# Substitutions in a minibinder against a DUF4258 domain-containing protein

Target, a DUF4258 domain-containing protein: MDIKKIQTKIKSGEYEISYHAEKERYAEDIDIHDLETAILNGEILEEYVHDPRGPSCLILGYSKGRPIHIVCGYTKTGWIRIITVYIPKAPKWIDEKTRAKGEKNGS

Starting binder, 90 residues: SMEEIVERVLERVLPRLEAFKKRNPGATYWQIEDAFYMFADEVLLELGVPEEDHKEVLERVHERVFGFTPEGRPVPKEPAFDVGYSAYQN

Predicted structure:
């Protein structure tokens, strides 16, 4: 995944947003401008090259002083698919770049 | 408990998702994923799951249904739902 190519697609409007991502961004008061701004100033934090749906990545960006996580991949037609959008928070994240120990494994 | 809620949601979502796949044999993975979340949201309301638990329940049910996290990271358990080869080929 190449952040510059992703940003180019966002600028040209060549992206779609999943049902889940729409609900999550609405719940966090992340409007379309916030989402686009975060991606356009973002960096790839993690890559999921073995995703069965095709390669995807986690982008960290900022809008209005808030860190925003965006997970995205590609559609078959070459558009960006926004898979999920959220604000990184405890307990899963220690800070916007660092996953907490004892993540989803449960105990 | 969270695990009990996840099981109750799973058992209600799976039949709806299977029926959706039968009605839509050409559905893409992304269309199946969208349907999953729509059905899961309905079930969360039907069961009266507190809103503060919805995000975690949805994530865990997604893992149970598809066998990987929403981010695409595989989990050890076998998936409860067969998306089908053609859905991955769209």
């Amino acid at each position: 995944m190449d952040i510059k190519k992703i940003q180019t697609k966002i600028k040209s409007g060549e992206y779609e947003i999943s049902y889940h991502a729409e609900k999550e961004r609405y719940a966090e008061d992340i409007d379309i401008h916030d989402l686009e701004t975060a991606i356009l100033n973002g960096e790839i934090l993690e890559e999921y090259v073995h995703d069965p749906r095709g390669p995807s990545c986690l982008i960290l960006g900022y809008s209005k002083g808030r860190p925003i996580h965006i997970v995205c991949g590609y559609t078959k037609t070459g558009w960006i698919r926004i898979i999920t959008v959220y604000i990184p928070k405890a307990p899963k994240w220690i800070d916007e770049k660092t996953r907490a120990k004892g993540e989803k494994n449960g105990s | 408990s969270m695990e009990e809620i996840v099981e109750r949601v799973l058992e209600r979502v799976l039949p709806r998702l299977e029926a959706f796949k039968k009605r839509n044999p050409g559905a893409t993975y992304w269309q199946i994923e969208d349907a999953f979340y729509m059905f899961a949201d309905e079930v969360l309301l039907e069961l009266g799951v507190p809103e503060e638990d919805h995000k975690e329940v949805l994530e865990r049910v997604h893992e149970r249904v598809f066998g990987f996290t929403p981010e695409g990271r595989p989990v050890p358990k076998e998936p409860a739902f067969d998306v089908g080869y053609s859905a991955y080929q769209n």

The target site combines helical Y19, H20 and K23, strand residues R81 and I83, and a loop bearing P52 and R53. Binder helix 2 meets it with aromatic Y29, W30 and Y37, while its acidic E33, D34 and D41 pair with the basic side chains. Binder loop residues F68 and P70 also contact target R53.

All structures and binding effects described here are computed, not measured. Each round modifies the reference, the best design so far.

## Round 1: H to F at position 62

This variant is expected to be a stronger binder and becomes the reference. Position 62, in helix 3, only grazes target R53 with either ring, and binder E33 loses its salt bridge to target R81. The contacts do not explain the gain, though the more hydrophobic ring might improve packing within the binder.

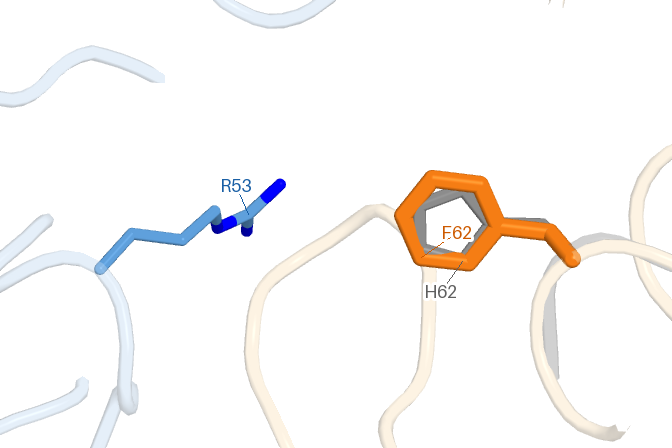
H to F at position 62 is shown with target R53, the old side chain in gray, the new in orange and the target in blue. In every panel, a dashed line is a polar contact in that particular model; the text goes by what most predictions agree on, which may be fewer bonds.

## Round 2: D to Q at position 34, R to K at position 60, P to D at position 70

The combination is predicted to be severely damaging and is dropped. No reliable bound structure emerges. In the reference, binder D34 bonds to the backbone of target Y19 and pairs with target R81, while the backbone of binder P70 bonds to target R53. Binder R60, in helix 3, has no lasting contact. Disruption at 34 or 70 is plausible, but the effects cannot be separated.

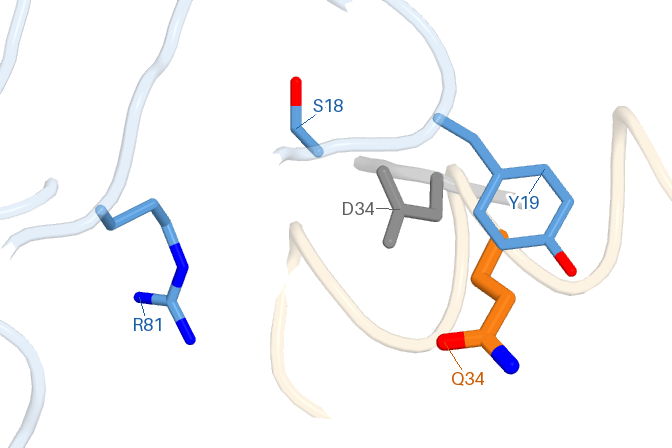
D to Q at position 34 is shown with target S18, Y19 and R81.

## Round 3: E to L at position 3, R to K at position 60

The pair is predicted to be tolerated, without gain, so the reference stands. Neither position, in helices 1 and 3 respectively, holds a target contact before or after. This suggests that K60 is not the main liability in round 2.

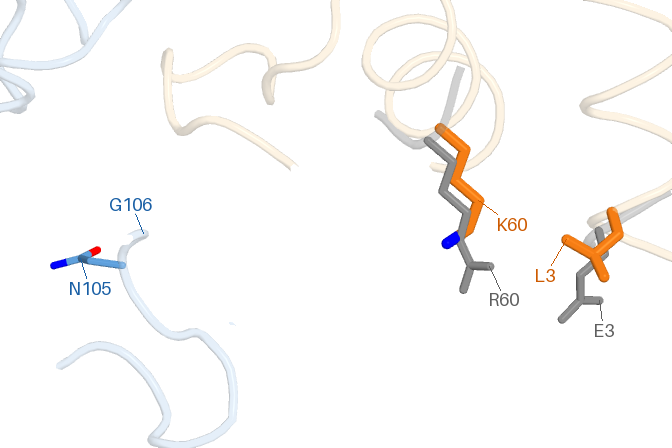
E to L at position 3 and R to K at position 60 appear with target N105 and G106.

## Round 4: E to Q at position 3

Predicted binding is essentially unchanged, and the substitution is not kept. Neither side chain engages the target steadily, consistent with position 3 accepting acidic, neutral polar and hydrophobic residues.

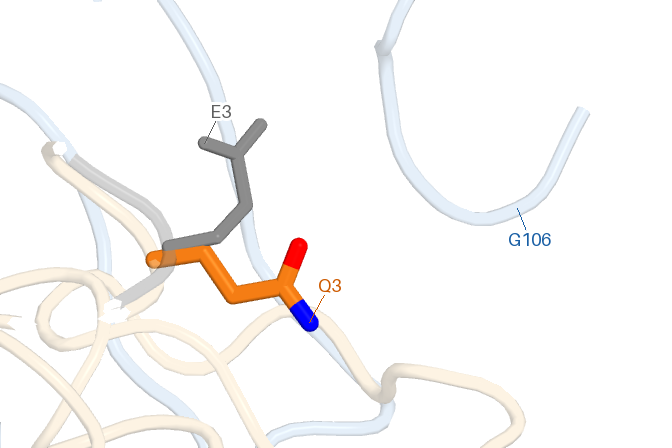
E to Q at position 3 is shown with target G106.

## Round 5: P to F at position 70, N to Q at position 90

These loop substitutions are predicted to be tolerated but are not adopted. Binder F70 retains the backbone hydrogen bond to target R53 and adds packing against target H20, I83 and T84. Binder Q90 brushes target R53, Y74 and T75 as well as K76, which N90 already grazes. Broader contact brings no net predicted benefit.

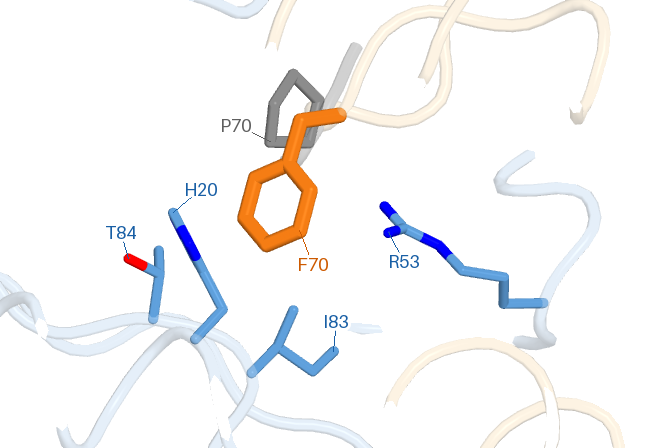
P to F at position 70 appears with target H20, R53, I83 and T84.

## Round 6: Y to L at position 29, P to Q at position 70

The variant is expected to bind about as well as the reference, which stays. Binder L29 rests against target R53 as the tyrosine does, and Q70 preserves the hydrogen bond to that arginine. The bond uses the binder's backbone, which may explain why P, F and Q all serve at 70.

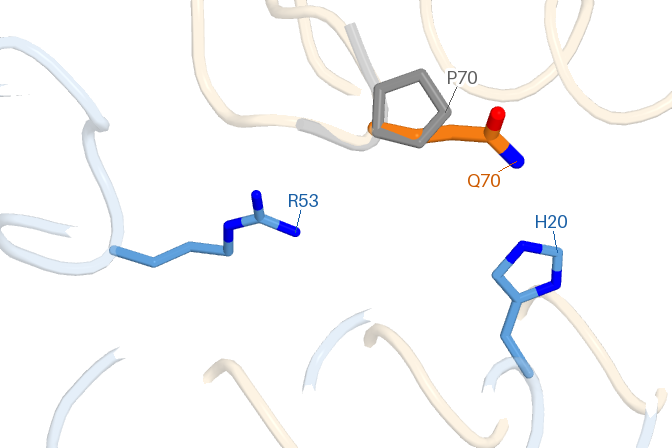
P to Q at position 70 is shown with target H20 and R53.

## Round 7: E to D at position 33, D to N at position 34

Together, these helix 2 substitutions are predicted to be advantageous and enter the reference. The shorter D33 gives up the salt bridge to target R53. Neutral N34 still lies against target Y19 but loses both the bond to its backbone and the pairing with target R81. Binder R73 gains packing against target R99, while binder D41 loses packing against target K23. These changes, mostly losses, leave the improvement unexplained.

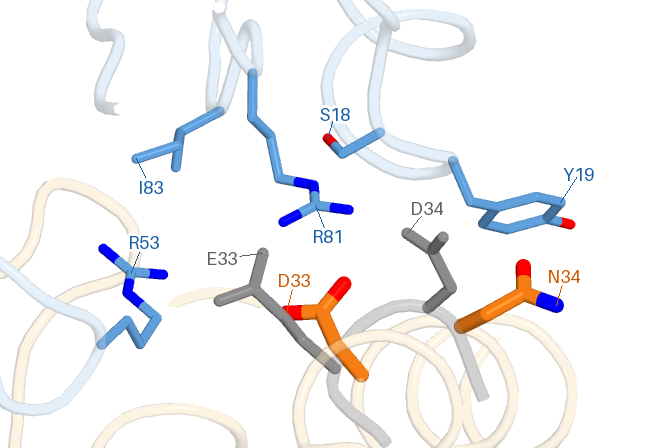
E to D at position 33 and D to N at position 34 appear with target Y19, R53 and R81.

## Round 8: W to F at position 30, N to D at position 34, P to D at position 76

The resulting design is expected to be a stronger binder, and all three substitutions carry forward. Binder F30 loses contact with target S18, keeps packing against R53, R81 and I83, and bonds through its backbone to R81. Restored D34 recovers its polar links to target Y19 and R81, while loop position 76 loses a marginal contact with target S107.

Binder D33 now bridges target R53 and R81, and binder Y29 reaches target P52, although binder Y88 leaves R53. The smaller ring may let the acids settle against the arginines, but no substitution is isolated.

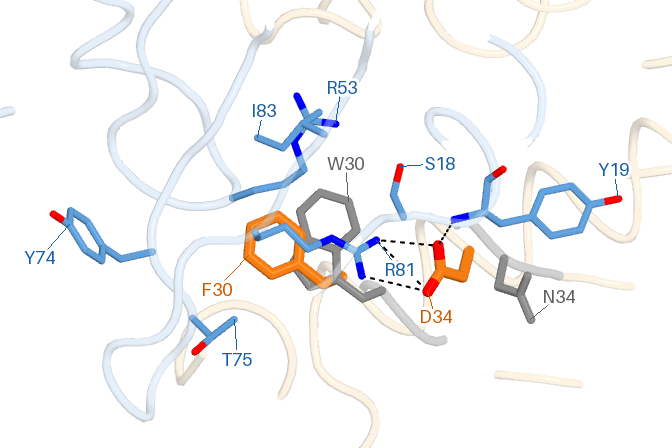
W to F at position 30 and N to D at position 34 appear with target Y19, R53, R81 and I83.

## Round 9: A to L at position 80, Q to L at position 89, N to Q at position 90

A much weaker binder is expected, so the reference holds. Loop position 80 remains without steady target contact, position 89 in helix 4 still skims target K76, and Q90 packs more fully against that lysine. The contacts do not account for the loss; the leucines might disturb the binder's C-terminal conformation.

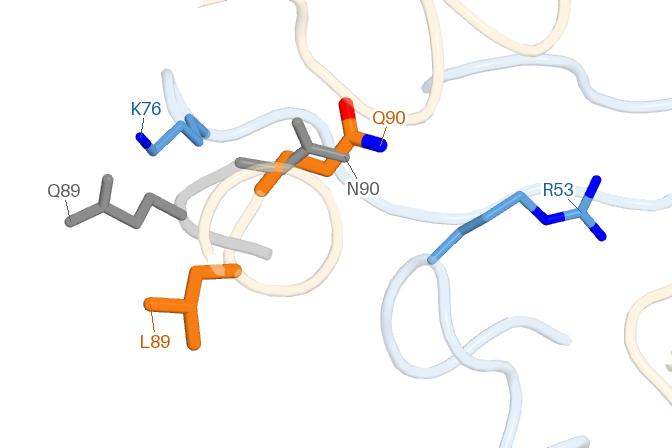
Q to L at position 89 and N to Q at position 90 appear with target R53 and K76.

## Round 10: F to W at position 30, N to Q at position 90

This pair is predicted to be highly damaging and is discarded. Both positions keep their target partners, but binder Y29 leaves target P52 and binder D33 loses its salt bridges to target R53 and R81. The bulkier indole may shift helix 2 at its neighbours' expense, although Q90 could contribute.

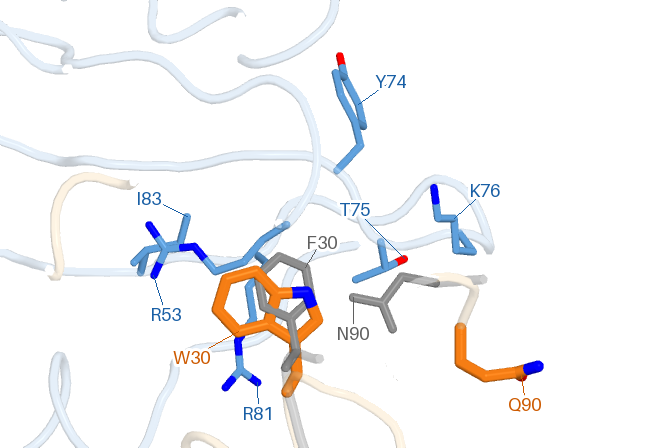
F to W at position 30 and N to Q at position 90 appear with target R53, K76, R81 and I83.

## Round 11: P to A at position 15, F to W at position 30

The variant is expected to be a far weaker binder and is not kept. Position 15, in helix 1, has no persistent target contact either way. W30 preserves the contacts of F30, yet binder Y29, D33 and R73 lose interactions with target P52, R53 and R99, respectively. The resemblance to round 10 implicates tryptophan, though it is not tested alone.

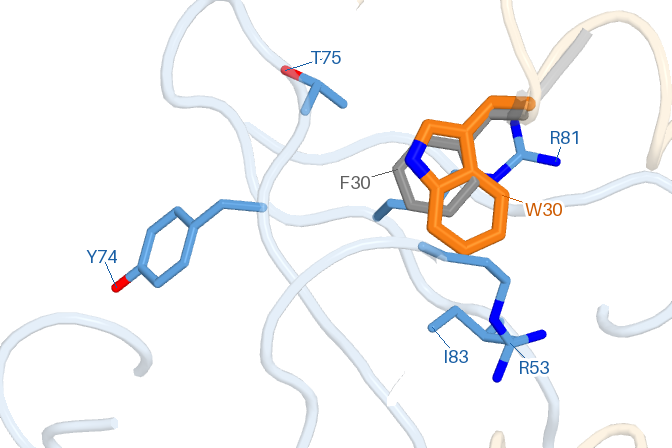
F to W at position 30 is shown with target R53, Y74, T75, R81 and I83.

## Round 12: F to L at position 30, F to Y at position 68, E to L at position 71

These substitutions are predicted to be strongly damaging together, leaving the reference in place. Binder L30 contacts target T75 and R81 but loses R53, I83 and the backbone bond to R81. Binder D33 also loses its bridge to R81. In the loop, Y68 keeps its partners, L71 adds target Y48 and G106 to V71, and binder R73 moves near the similarly charged target K104. Leucine may be a poor replacement for a flat ring at 30, but the loop changes confound that reading.

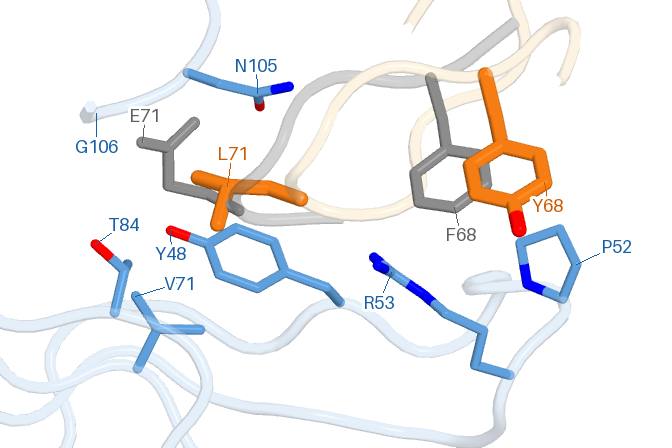
F to Y at position 68 and E to L at position 71 appear with target Y48, P52, R53 and V71.

## Round 13: D to Y at position 41, E to Y at position 71

This design is expected to be a much weaker binder and is set aside. Binder Y41 lies against target Y19 and K23, without the aspartate's hydrogen bond to the former or salt bridge to the latter. Binder Y71 trades target V71 for T84 and Y86, and binder R73 loses packing against target R99. Removing two acids probably suits this basic surface poorly.

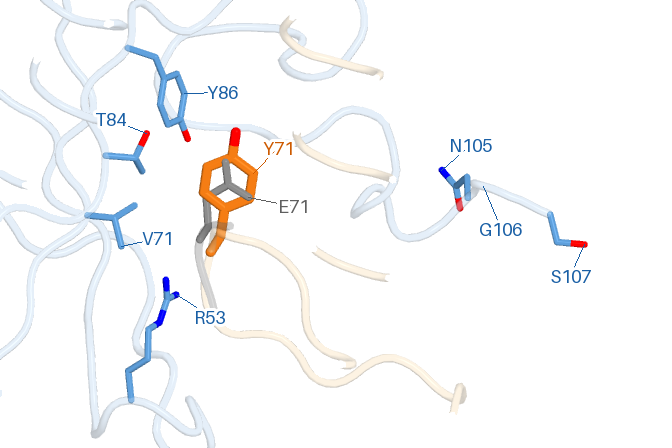
E to Y at position 71 is shown with target V71, T84 and Y86.

## Round 14: F to Y at position 30, Y to F at position 37

The exchange is predicted to be advantageous and gives the new reference. Binder Y30 keeps the contacts of F30, adds packing against target T75 and forms a hydrogen bond to the backbone of target Y74. Binder F37 still rests on target Y19 and H20, so that packing needs no hydroxyl. The new bond at 30 is a plausible source of the gain, though position 37 may share in it.

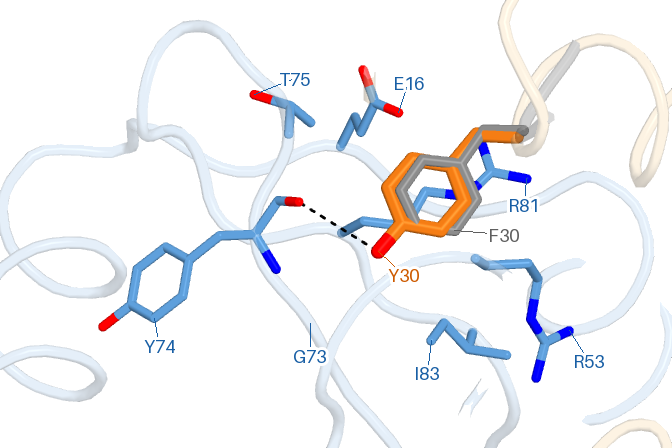
F to Y at position 30 appears with target R53, Y74, T75, R81 and I83.

## Round 15: D to Y at position 34

Alone, this substitution is predicted to be severely damaging, and D34 is retained. Y34 still touches target Y19 but forfeits the bond to its backbone and the salt bridge to target R81. Binder Y30 loses target T75 and its backbone bond to R81, and binder Y29 loses target P52. New packing of binder Y88 against target R53 does not compensate. Because neutral N34 is accommodated in round 7, bulk probably matters in addition to charge.

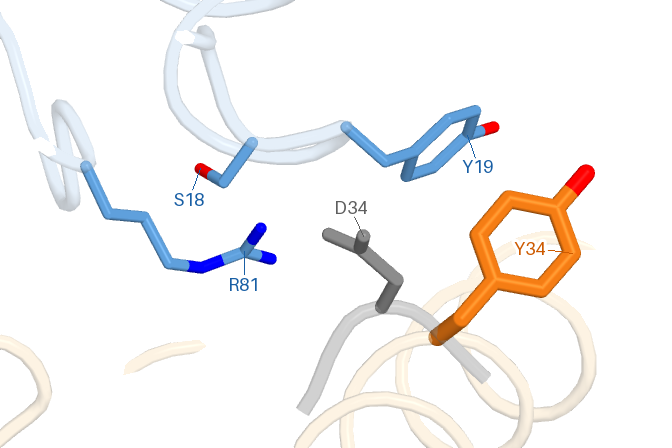
D to Y at position 34 is shown with target S18, Y19 and R81.

## Round 16: Q to Y at position 89

Tyrosine is predicted to be tolerated here, without displacing the reference. This helix 4 position loses only a glancing contact with target K76, which apparently contributes little.

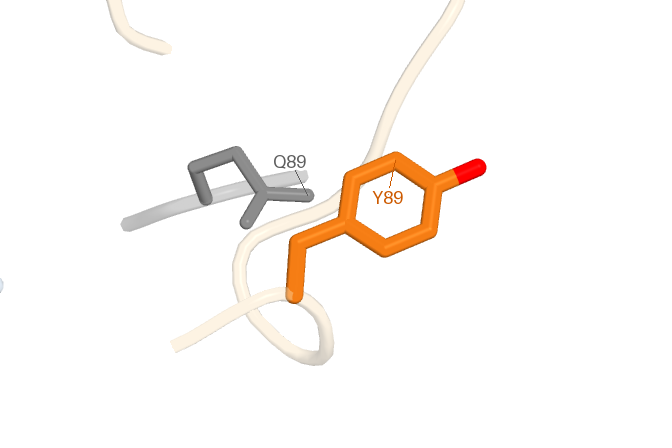
Q to Y at position 89 is shown, with no target residue near enough to draw.

## Round 17: F to L at position 37, R to L at position 73, N to F at position 90

A far weaker binder is expected, and the reference is retained. The variant cannot be placed reliably on the target. In the reference, binder F37 covers target Y19 and H20, binder R73 lies against target Y48, R99 and K104, and binder N90 bonds to the backbone of target R53. Losing any of these could contribute.

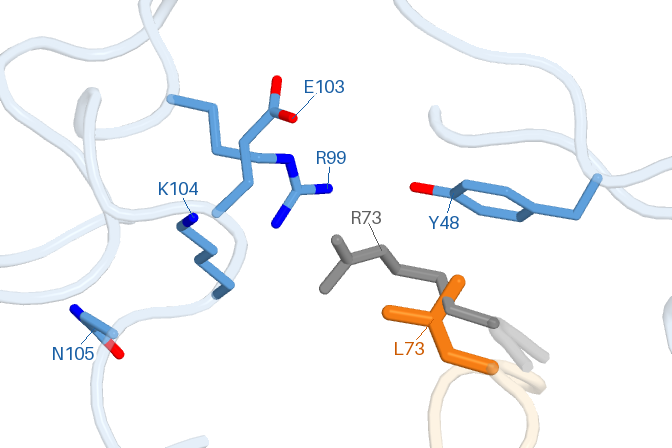
R to L at position 73 appears with target Y48, R99 and K104.

## The final design and what the target favors

The best design comes from round 14: SMEEIVERVLERVLPRLEAFKKRNPGATYYQIDDAFFMFADEVLLELGVPEEDHKEVLERVFERVFGFTPEGRPVDKEPAFDVGYSAYQN

It carries W to Y at position 30, E to D at position 33, Y to F at position 37 and H to F at position 62. It is expected to be a much stronger binder than the starting design, with a confidently modelled interface.

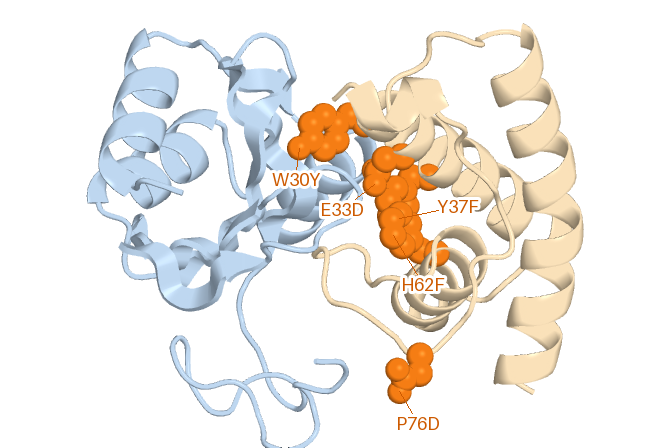
The final complex shows the target in pale blue, the binder in pale orange and side chains differing from the start as orange spheres.

The predictions favor a binder helix 2 that combines short acids with aromatic rings. Its D33, D34 and D41 pair with the target's basic R53, R81 and K23, and the latter two acids also hydrogen bond to target Y19. Position 30 appears best served by a single ring against target R53, R81 and I83, particularly tyrosine, which reaches the target Y74 backbone. Phenylalanine suits position 37, against target Y19 and H20, and is preferred to histidine at 62.

Binder positions 3, 29, 60 and 70 accept some variation, although extra contact alone does not ensure a predicted gain. The predictions argue against a bulky residue at 34 and, less directly because other substitutions accompany them, against tryptophan or leucine at 30, tyrosines replacing the acids at 41 and 71, and paired leucines at 80 and 89.